Biochemist: The target is a bacterial thioesterase domain-containing protein, with this sequence: MNPLKMTGLEIMQAFAQGHFPEPGIAKTMPMKPVEVEQGRIVFSAIADERHTNPLGGVHGGFAATILDSVTGCATHTVLAAGESYGTTDLNIKMCRPIPFNTPLIAEGKVINVGRNLVISEGYIRDEDGKLYAHATATNMIIRCSA

The starting minibinder is: SERIEQLKAFIEYFEAQIRLVEQALKKLPDGDEEEREVIESVLEEHKGERLYMAEQLAEEEEAEREAQ

In silico complex, binder last:
């Protein structure tokens, strides 16, 4: 596999299939891609004791990290080979406290692809469909144009 | 090994992405401070990922030597 010649969709598909090394954040945040499509990605995630806030619940930063990942990765799936991106805005609503040791499903979806910006949203749910958090994100496309 | 070759490929990938982002910074017009800050952040992220992959490669190469 040569990632230099792969589209963003191909790269994300290869990650979901286990063909590429995991990024460093995966060591501390148990999350991984399980479904990949153009403009859409699904992660599995689960919070454990490492994610405890000072009051004993799951830290909001866990939800924020997952939502940043699924919105960013959904953006990546619509990029051409050699394009990069950066997050300029991430807005999160915490809807319910995330429980420990509970399988979560996080979905990122592209809403709009402009010339220089991608708008996406993300959701964190459990297996019963209960909503825990929502985000919107803006990502800037970075190109070295010809 | 396959994992070692994938790590080497991703180090090369991030090195190319770093060059791409550096070129984007050079071409950025004056007065685009918010855009410059985003691009600089992406540059640092790519450098961080390259370093992480290099550390993983060193660990994998050591593990292979010890298994021989």
């Amino acid at each position: 596999m040569n990632p230099l010649k792969m589209t963003g969709l191909e790269i994300m598909q290869a990650f979901a299939q286990g063909h590429f090394p995991e990024p460093g954040i995966a060591k501390t945040m148990p999350m991984k891609p399980v479904e990949v499509e153009q403009g859409r990605i699904v992660f599995s995630a689960i919070a454990d004791e490492r994610h405890t806030n000072p009051l004993g619940g799951v830290h909001g930063g866990f939800a924020a990290t997952i939502l940043d990942s699924v919105t960013g990765c959904a953006t990546h799936t619509v990029l051409a080979a050699g394009e990069s991106y950066g997050t300029t805005d991430l807005n999160i609503k915490m809807c319910r406290p995330i429980p420990f040791n509970t399988p979560l499903i996080a979905e990122g979806k592209v809403i709009n692809v402009g010339r220089n910006l991608v708008i996406s949203e993300g959701y964190i749910r459990d297996e019963d469909g209960k909503l825990y958090a929502h985000a919107t994100a803006t990502n800037m496309i970075i190109r070295c144009s010809a | 090994s396959e994992r070692i070759e994938q790590l080497k490929a991703f180090i090369e990938y991030f090195e190319a992405q770093i060059r791409l982002v550096e070129q984007a910074l050079k071409k950025l017009p004056d007065g685009d401070e918010e855009e410059r800050e985003v691009i600089e952040s992406v540059l640092e992220e790519h450098k961080g990922e390259r370093l992480y992959m290099a550390e993983q490669l060193a660990e994998e190469e050591e593990a292979e030597r010890e298994a021989q």

Structural biologist: All structures here, and all verdicts on whether a change helps, harms or preserves binding, are computed rather than measured.

Biochemist: With tyrosine in place of the binder's Leu20, is the design a stronger or weaker binder?

Structural biologist: Neither; predicted binding is about equal. Leucine, in the first helix, touches the target's Gly82, Ile142 and Cys144, while tyrosine keeps only Gly82. The starting design remains the parent sequence.

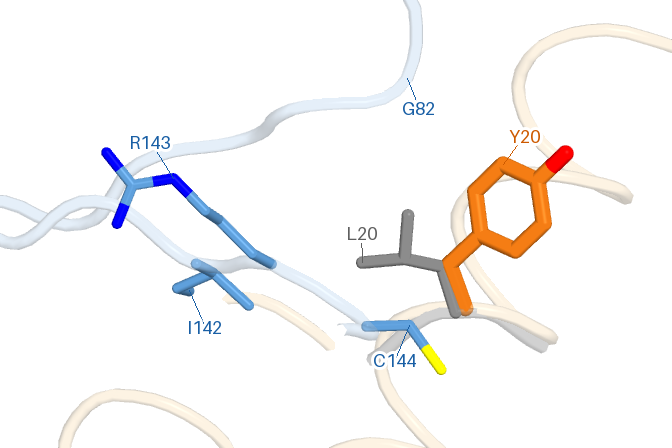
Tyrosine in place of Leu20 near target Gly82, Ile142 and Cys144, with the old side chain gray, the new orange and the target blue. These views use one predicted model apiece and draw its polar contacts as dashes; some don't hold up in repeat predictions, and the text doesn't count them.

Biochemist: How do arginine in place of Phe10, phenylalanine in place of Tyr13 and phenylalanine in place of Ile39 affect the bound state?

Structural biologist: The prediction is strong destabilisation, with no reliable placement of the binder. Originally, Phe10 meets the target's Pro3, Phe15, Phe20 and Pro21, Tyr13 its Pro3, Leu4 and Ile11, and Ile39 its Met140 and Ile142. A charge probably suits that greasy surface poorly, but no change can be blamed individually.

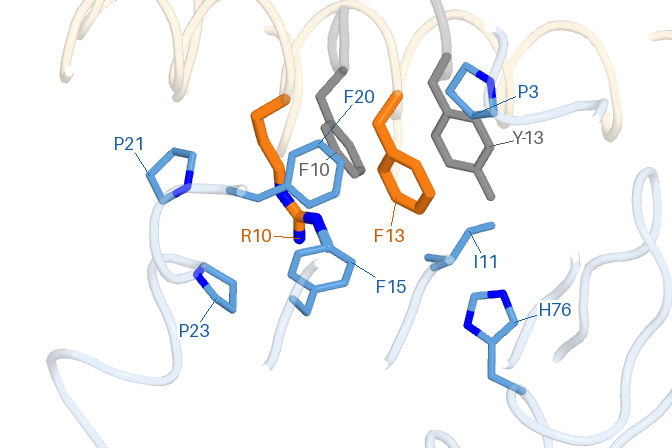
Arginine in place of Phe10 and phenylalanine in place of Tyr13, near target Pro3, Ile11, Phe15 and Phe20.

Biochemist: How would glycine in place of Gln6, isoleucine in place of Val21 and asparagine in place of Gln23 alter the interaction?

Structural biologist: They are expected to weaken it, and the binder's position becomes uncertain. In the parent sequence, Gln6 and Val21 only graze the target, while Gln23 rests against its Cys144. Glycine may loosen the first helix, though it isn't tested alone.

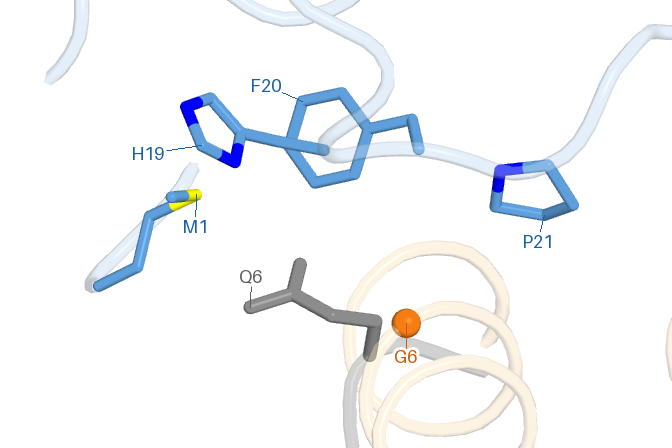
Glycine in place of Gln6, near target His19, Phe20 and Pro21.

Biochemist: What's tyrosine in place of Val42 likely to do to binding?

Structural biologist: Diminish it greatly, by prediction. Valine, in the second helix, sits against the target's Ile142. Tyrosine yields no trustworthy complex, perhaps because its ring cannot fit against the target's strands.

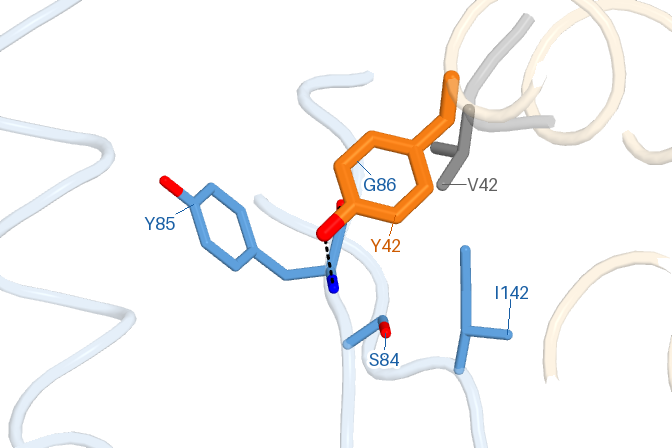
Tyrosine in place of Val42, near target Tyr85, Gly86 and Ile142.

Biochemist: With isoleucine in place of Val42, does the design bind less well than the parent sequence?

Structural biologist: No, it is predicted to bind better. Isoleucine keeps the target's Ile142 and reaches its Gly86, so an extra methylene plausibly fills a small gap. Binder Gln17 also gains hydrogen bonds to the target's Ser84 and Glu83 backbone. This becomes the parent sequence.

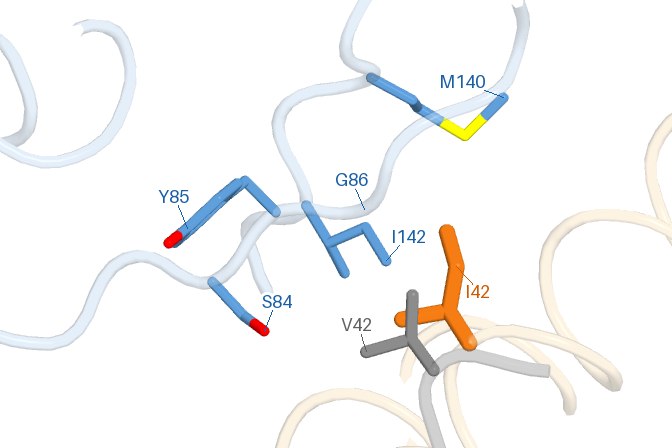
Isoleucine in place of Val42, near target Gly86 and Ile142.

Biochemist: Tell me whether methionine in place of Phe10 affects binding.

Structural biologist: It seems to: predicted binding improves, and the change is kept. Methionine holds the target's Phe20 and Pro21 but lets go of Pro3, while binder Gln6 picks up target His19. A flexible hydrophobic chain may settle here more easily than a rigid ring.

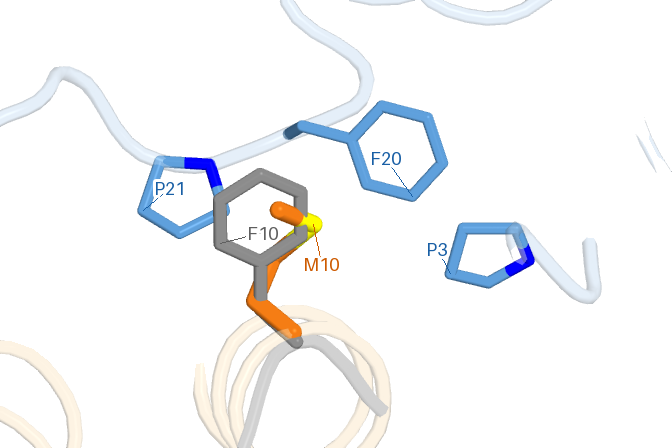
Methionine in place of Phe10, near target Pro3, Phe20 and Pro21.

Biochemist: Is a design with glycine in place of Leu7, glutamine in place of Ala16 and arginine in place of Lys27 stronger or weaker?

Structural biologist: Much weaker, computationally. Gln16 reaches the target's Leu4, and Arg27 trades a hydrogen bond with target Ser145 for one with the Arg143 backbone. But position 7 nearly loses target Pro21, and binder Tyr13 loses Leu4. Lost hydrophobic contact may outweigh the gains.

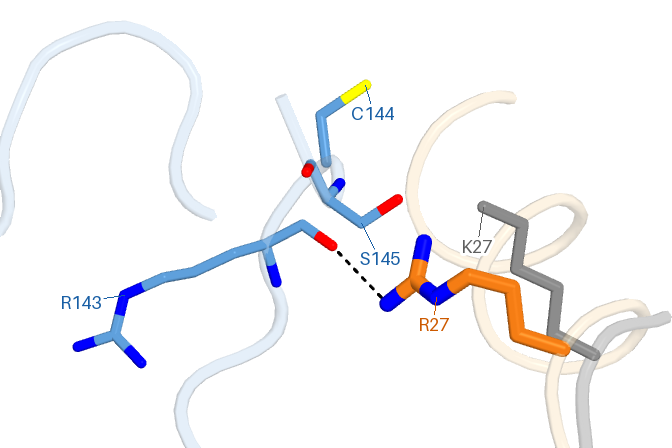
Arginine in place of Lys27, near target Arg143, Cys144 and Ser145.

Biochemist: How would you characterise the impact of tryptophan in place of Leu20 on the bound state?

Structural biologist: It is destabilised in the model. Leucine now lies against the target's Glu83, Ser84, Ile142, Arg143 and Cys144. Tryptophan adds Gly82 but gives up Ser84, Ile142 and Arg143. Since tyrosine is tolerated in the starting design, the larger double ring may exceed the available room.

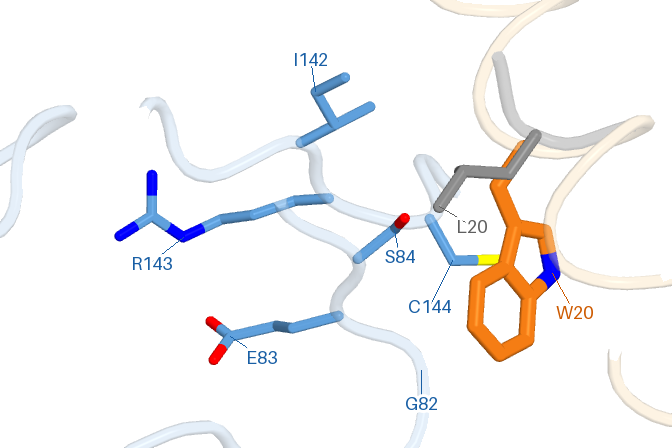
Tryptophan in place of Leu20, near target Gly82, Glu83, Ile142 and Cys144.

Biochemist: How would valine in place of Arg3, leucine in place of Ala16 and glutamate in place of Ala24 change the interaction?

Structural biologist: They would weaken it sharply, the prediction says. Position 3 loses its faint touch on target Pro21, Leu16 gains target Leu4, and Glu24 merely brushes Ile142 and Arg143. Binder Leu20 loses those same residues and Ser84, suggesting that its enlarged neighbours displace it.

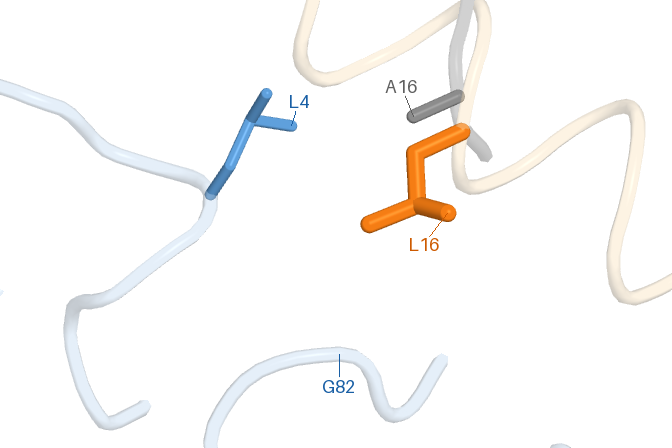
Leucine in place of Ala16, near target Leu4 and Gly82.

Biochemist: What's methionine in place of Tyr13 likely to do?

Structural biologist: Greatly diminish predicted binding. Tyrosine nestles against the target's Pro3, Leu4 and Ile11 and hydrogen-bonds to its His76. Methionine loses both Leu4 and that bond, so ring and hydroxyl probably each contribute.

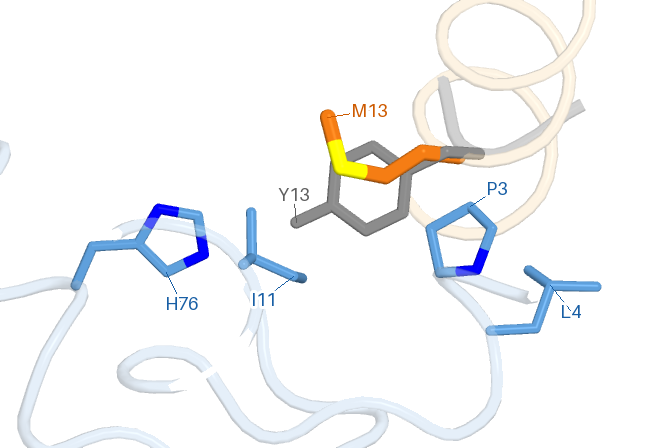
Methionine in place of Tyr13, near target Pro3, Leu4, Ile11 and His76.

Biochemist: With threonine in place of Val38, asparagine in place of Glu49 and tyrosine in place of Met53, does the design bind less well?

Structural biologist: No, computed binding is better, and all three carry forward. Tyr53 keeps methionine's contact with target Pro21, hydrogen-bonds to its backbone and adds Glu22. Thr38 retains target Met140 but not Thr88, and Asn49 loses a glancing contact with Pro23. Tyrosine looks the likeliest contributor, but the changes come together.

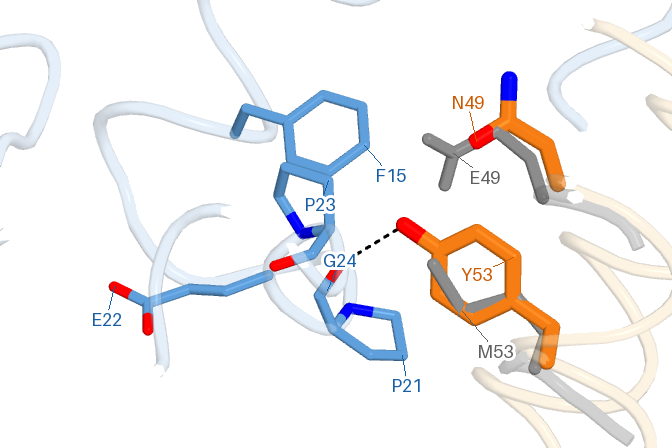
Tyrosine in place of Met53 and asparagine in place of Glu49, near target Pro21, Glu22 and Pro23.

Biochemist: Tell me whether arginine in place of Lys8 affects binding.

Structural biologist: It doesn't appear to in the model. Neither side chain consistently reaches the target, and the charge is preserved. Lysine stays.

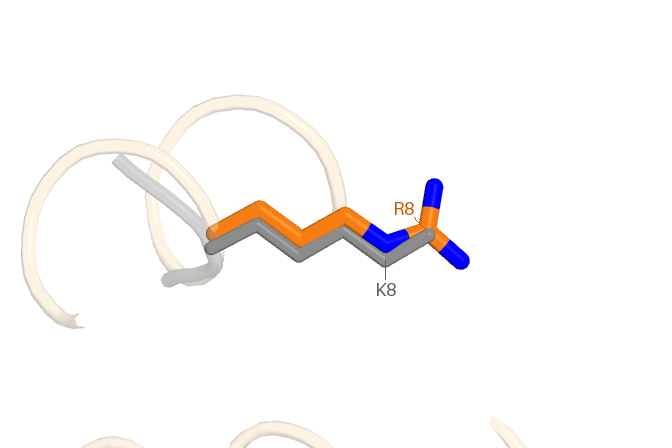
Arginine in place of Lys8, with no target residue near enough to draw.

Biochemist: Does glycine in place of Tyr53 make a stronger or weaker binder?

Structural biologist: A far weaker one, by prediction. The contacts with target Pro21 and Glu22 vanish, hydrogen bond included, and glycine may also soften the helix. This suggests the side chain matters, without showing that tyrosine beats methionine.

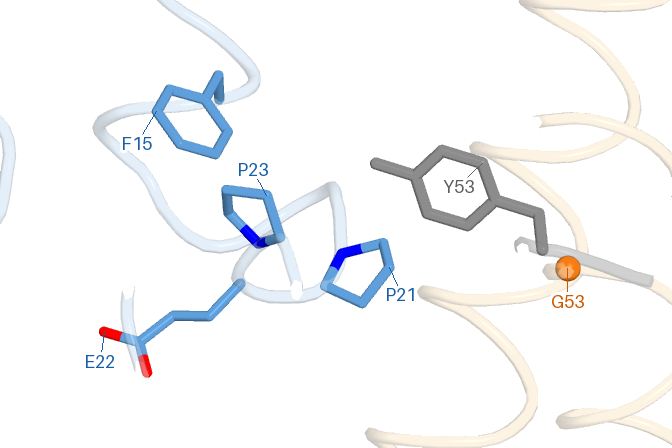
Glycine in place of Tyr53, near target Pro21, Glu22 and Pro23.

Biochemist: What does threonine in place of Glu35 do to the bound state?

Structural biologist: Its computed stability is essentially unaltered. Either residue only skims the target's Met140, so the charge seems dispensable. The parent sequence stands.

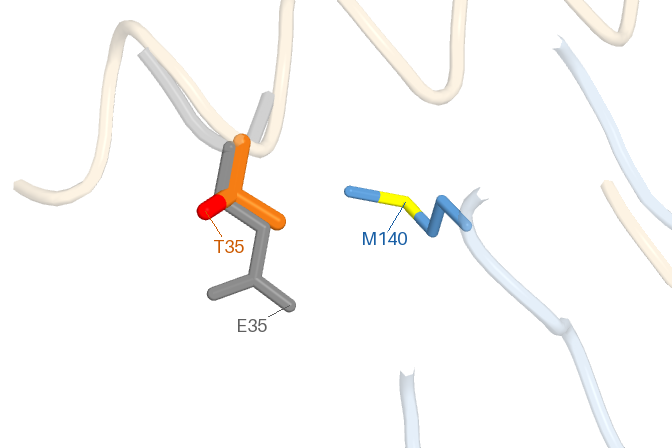
Threonine in place of Glu35, near target Met140.

Biochemist: How would alanine in place of Tyr52 change the interaction?

Structural biologist: It is expected to weaken it. The ring covers the target's Pro23, Gly24 and Lys27, which alanine cannot reach. New contacts elsewhere apparently fail to compensate.

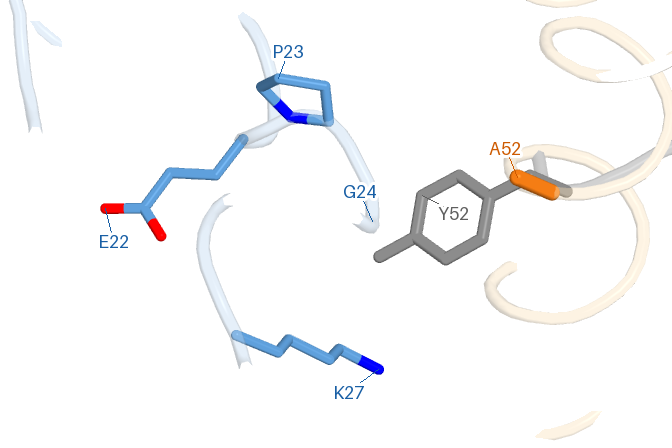
Alanine in place of Tyr52, near target Pro23, Gly24 and Lys27.

Biochemist: What's tryptophan in place of Ala16 likely to do to binding?

Structural biologist: Diminish it, according to the model. Alanine hardly reaches the target's Leu4, whereas tryptophan contacts Leu4, Gly82 and Cys144. Those gains don't explain the decline, but every design enlarging this position fares worse, which hints at crowding.

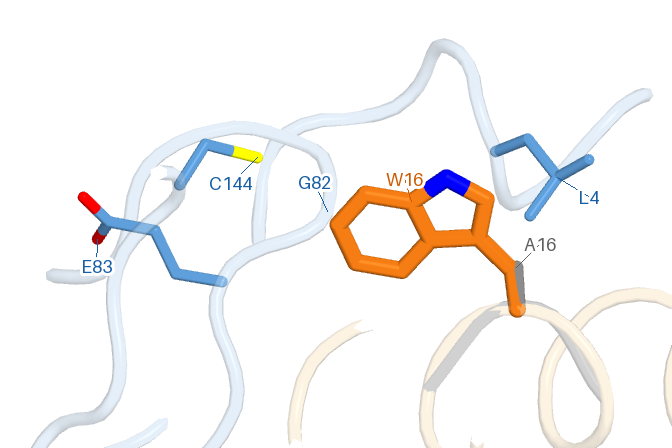
Tryptophan in place of Ala16, near target Leu4, Gly82 and Cys144.

Biochemist: With glutamine in place of Arg3, lysine in place of Leu20 and valine in place of Thr38, does the design bind less well?

Structural biologist: Yes, less well in the prediction. Gln3 has no lasting target contact, and Val38 regains target Thr88. Lys20 hydrogen-bonds to the target's Gly82 backbone but abandons Glu83 and Ile142, while binder Tyr13 loses its bond to His76. Those losses may be responsible, though no change is isolated.

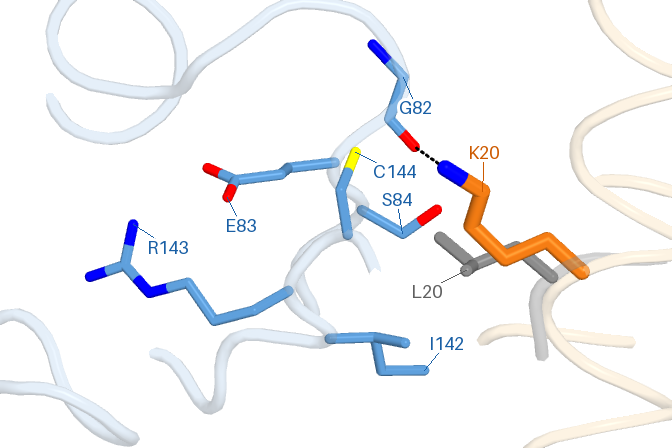
Lysine in place of Leu20, near target Gly82, Glu83 and Ile142.

Biochemist: Which design comes out best overall?

Structural biologist: The one carrying Met10, Thr38, Ile42, Asn49 and Tyr53, predicted to bind far better than the start, with a confidently modelled interface: SERIEQLKAMIEYFEAQIRLVEQALKKLPDGDEEERETIESILEEHKGNRLYYAEQLAEEEEAEREAQ

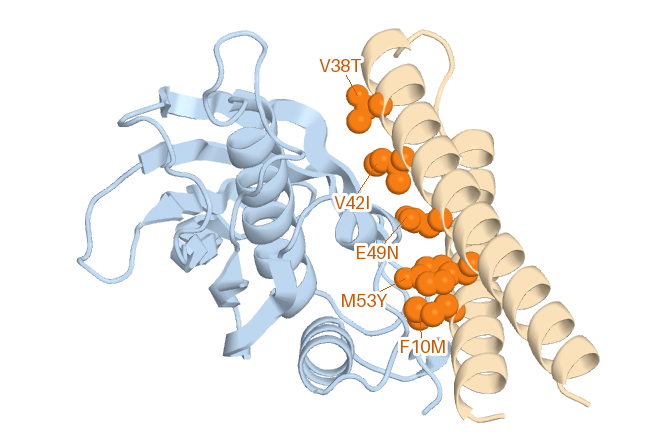
The final complex, with the target pale blue, the binder pale orange and the changed side chains as orange spheres.

Biochemist: So what does this target want from a binder?

Structural biologist: The predictions favor hydrophobic side chains of well-matched size, supported by hydrogen bonds. On the binder's first helix, Leu7 and a flexible Met10 cover the patch around target Pro21, while position 13 wants tyrosine, lying against Pro3, Leu4 and Ile11 and bonding to His76. Binder Gln17 bonds to the target from Gly82 to Ser84, and Leu20 meets its Ile142.

On the second helix, the predictions favor branched aliphatic residues at 39 and 42 against target Met140 and Ile142, with His46 bonding to target Ser84. Tyrosines at 52 and 53 suit the stretch from target Pro21 to Lys27.

Binder positions 8 and 35 tolerate the substitutions tried. The predictions argue against tyrosine at 42, tryptophan at 20, extra bulk at 16, and giving up the rings at 13, 52 or 53.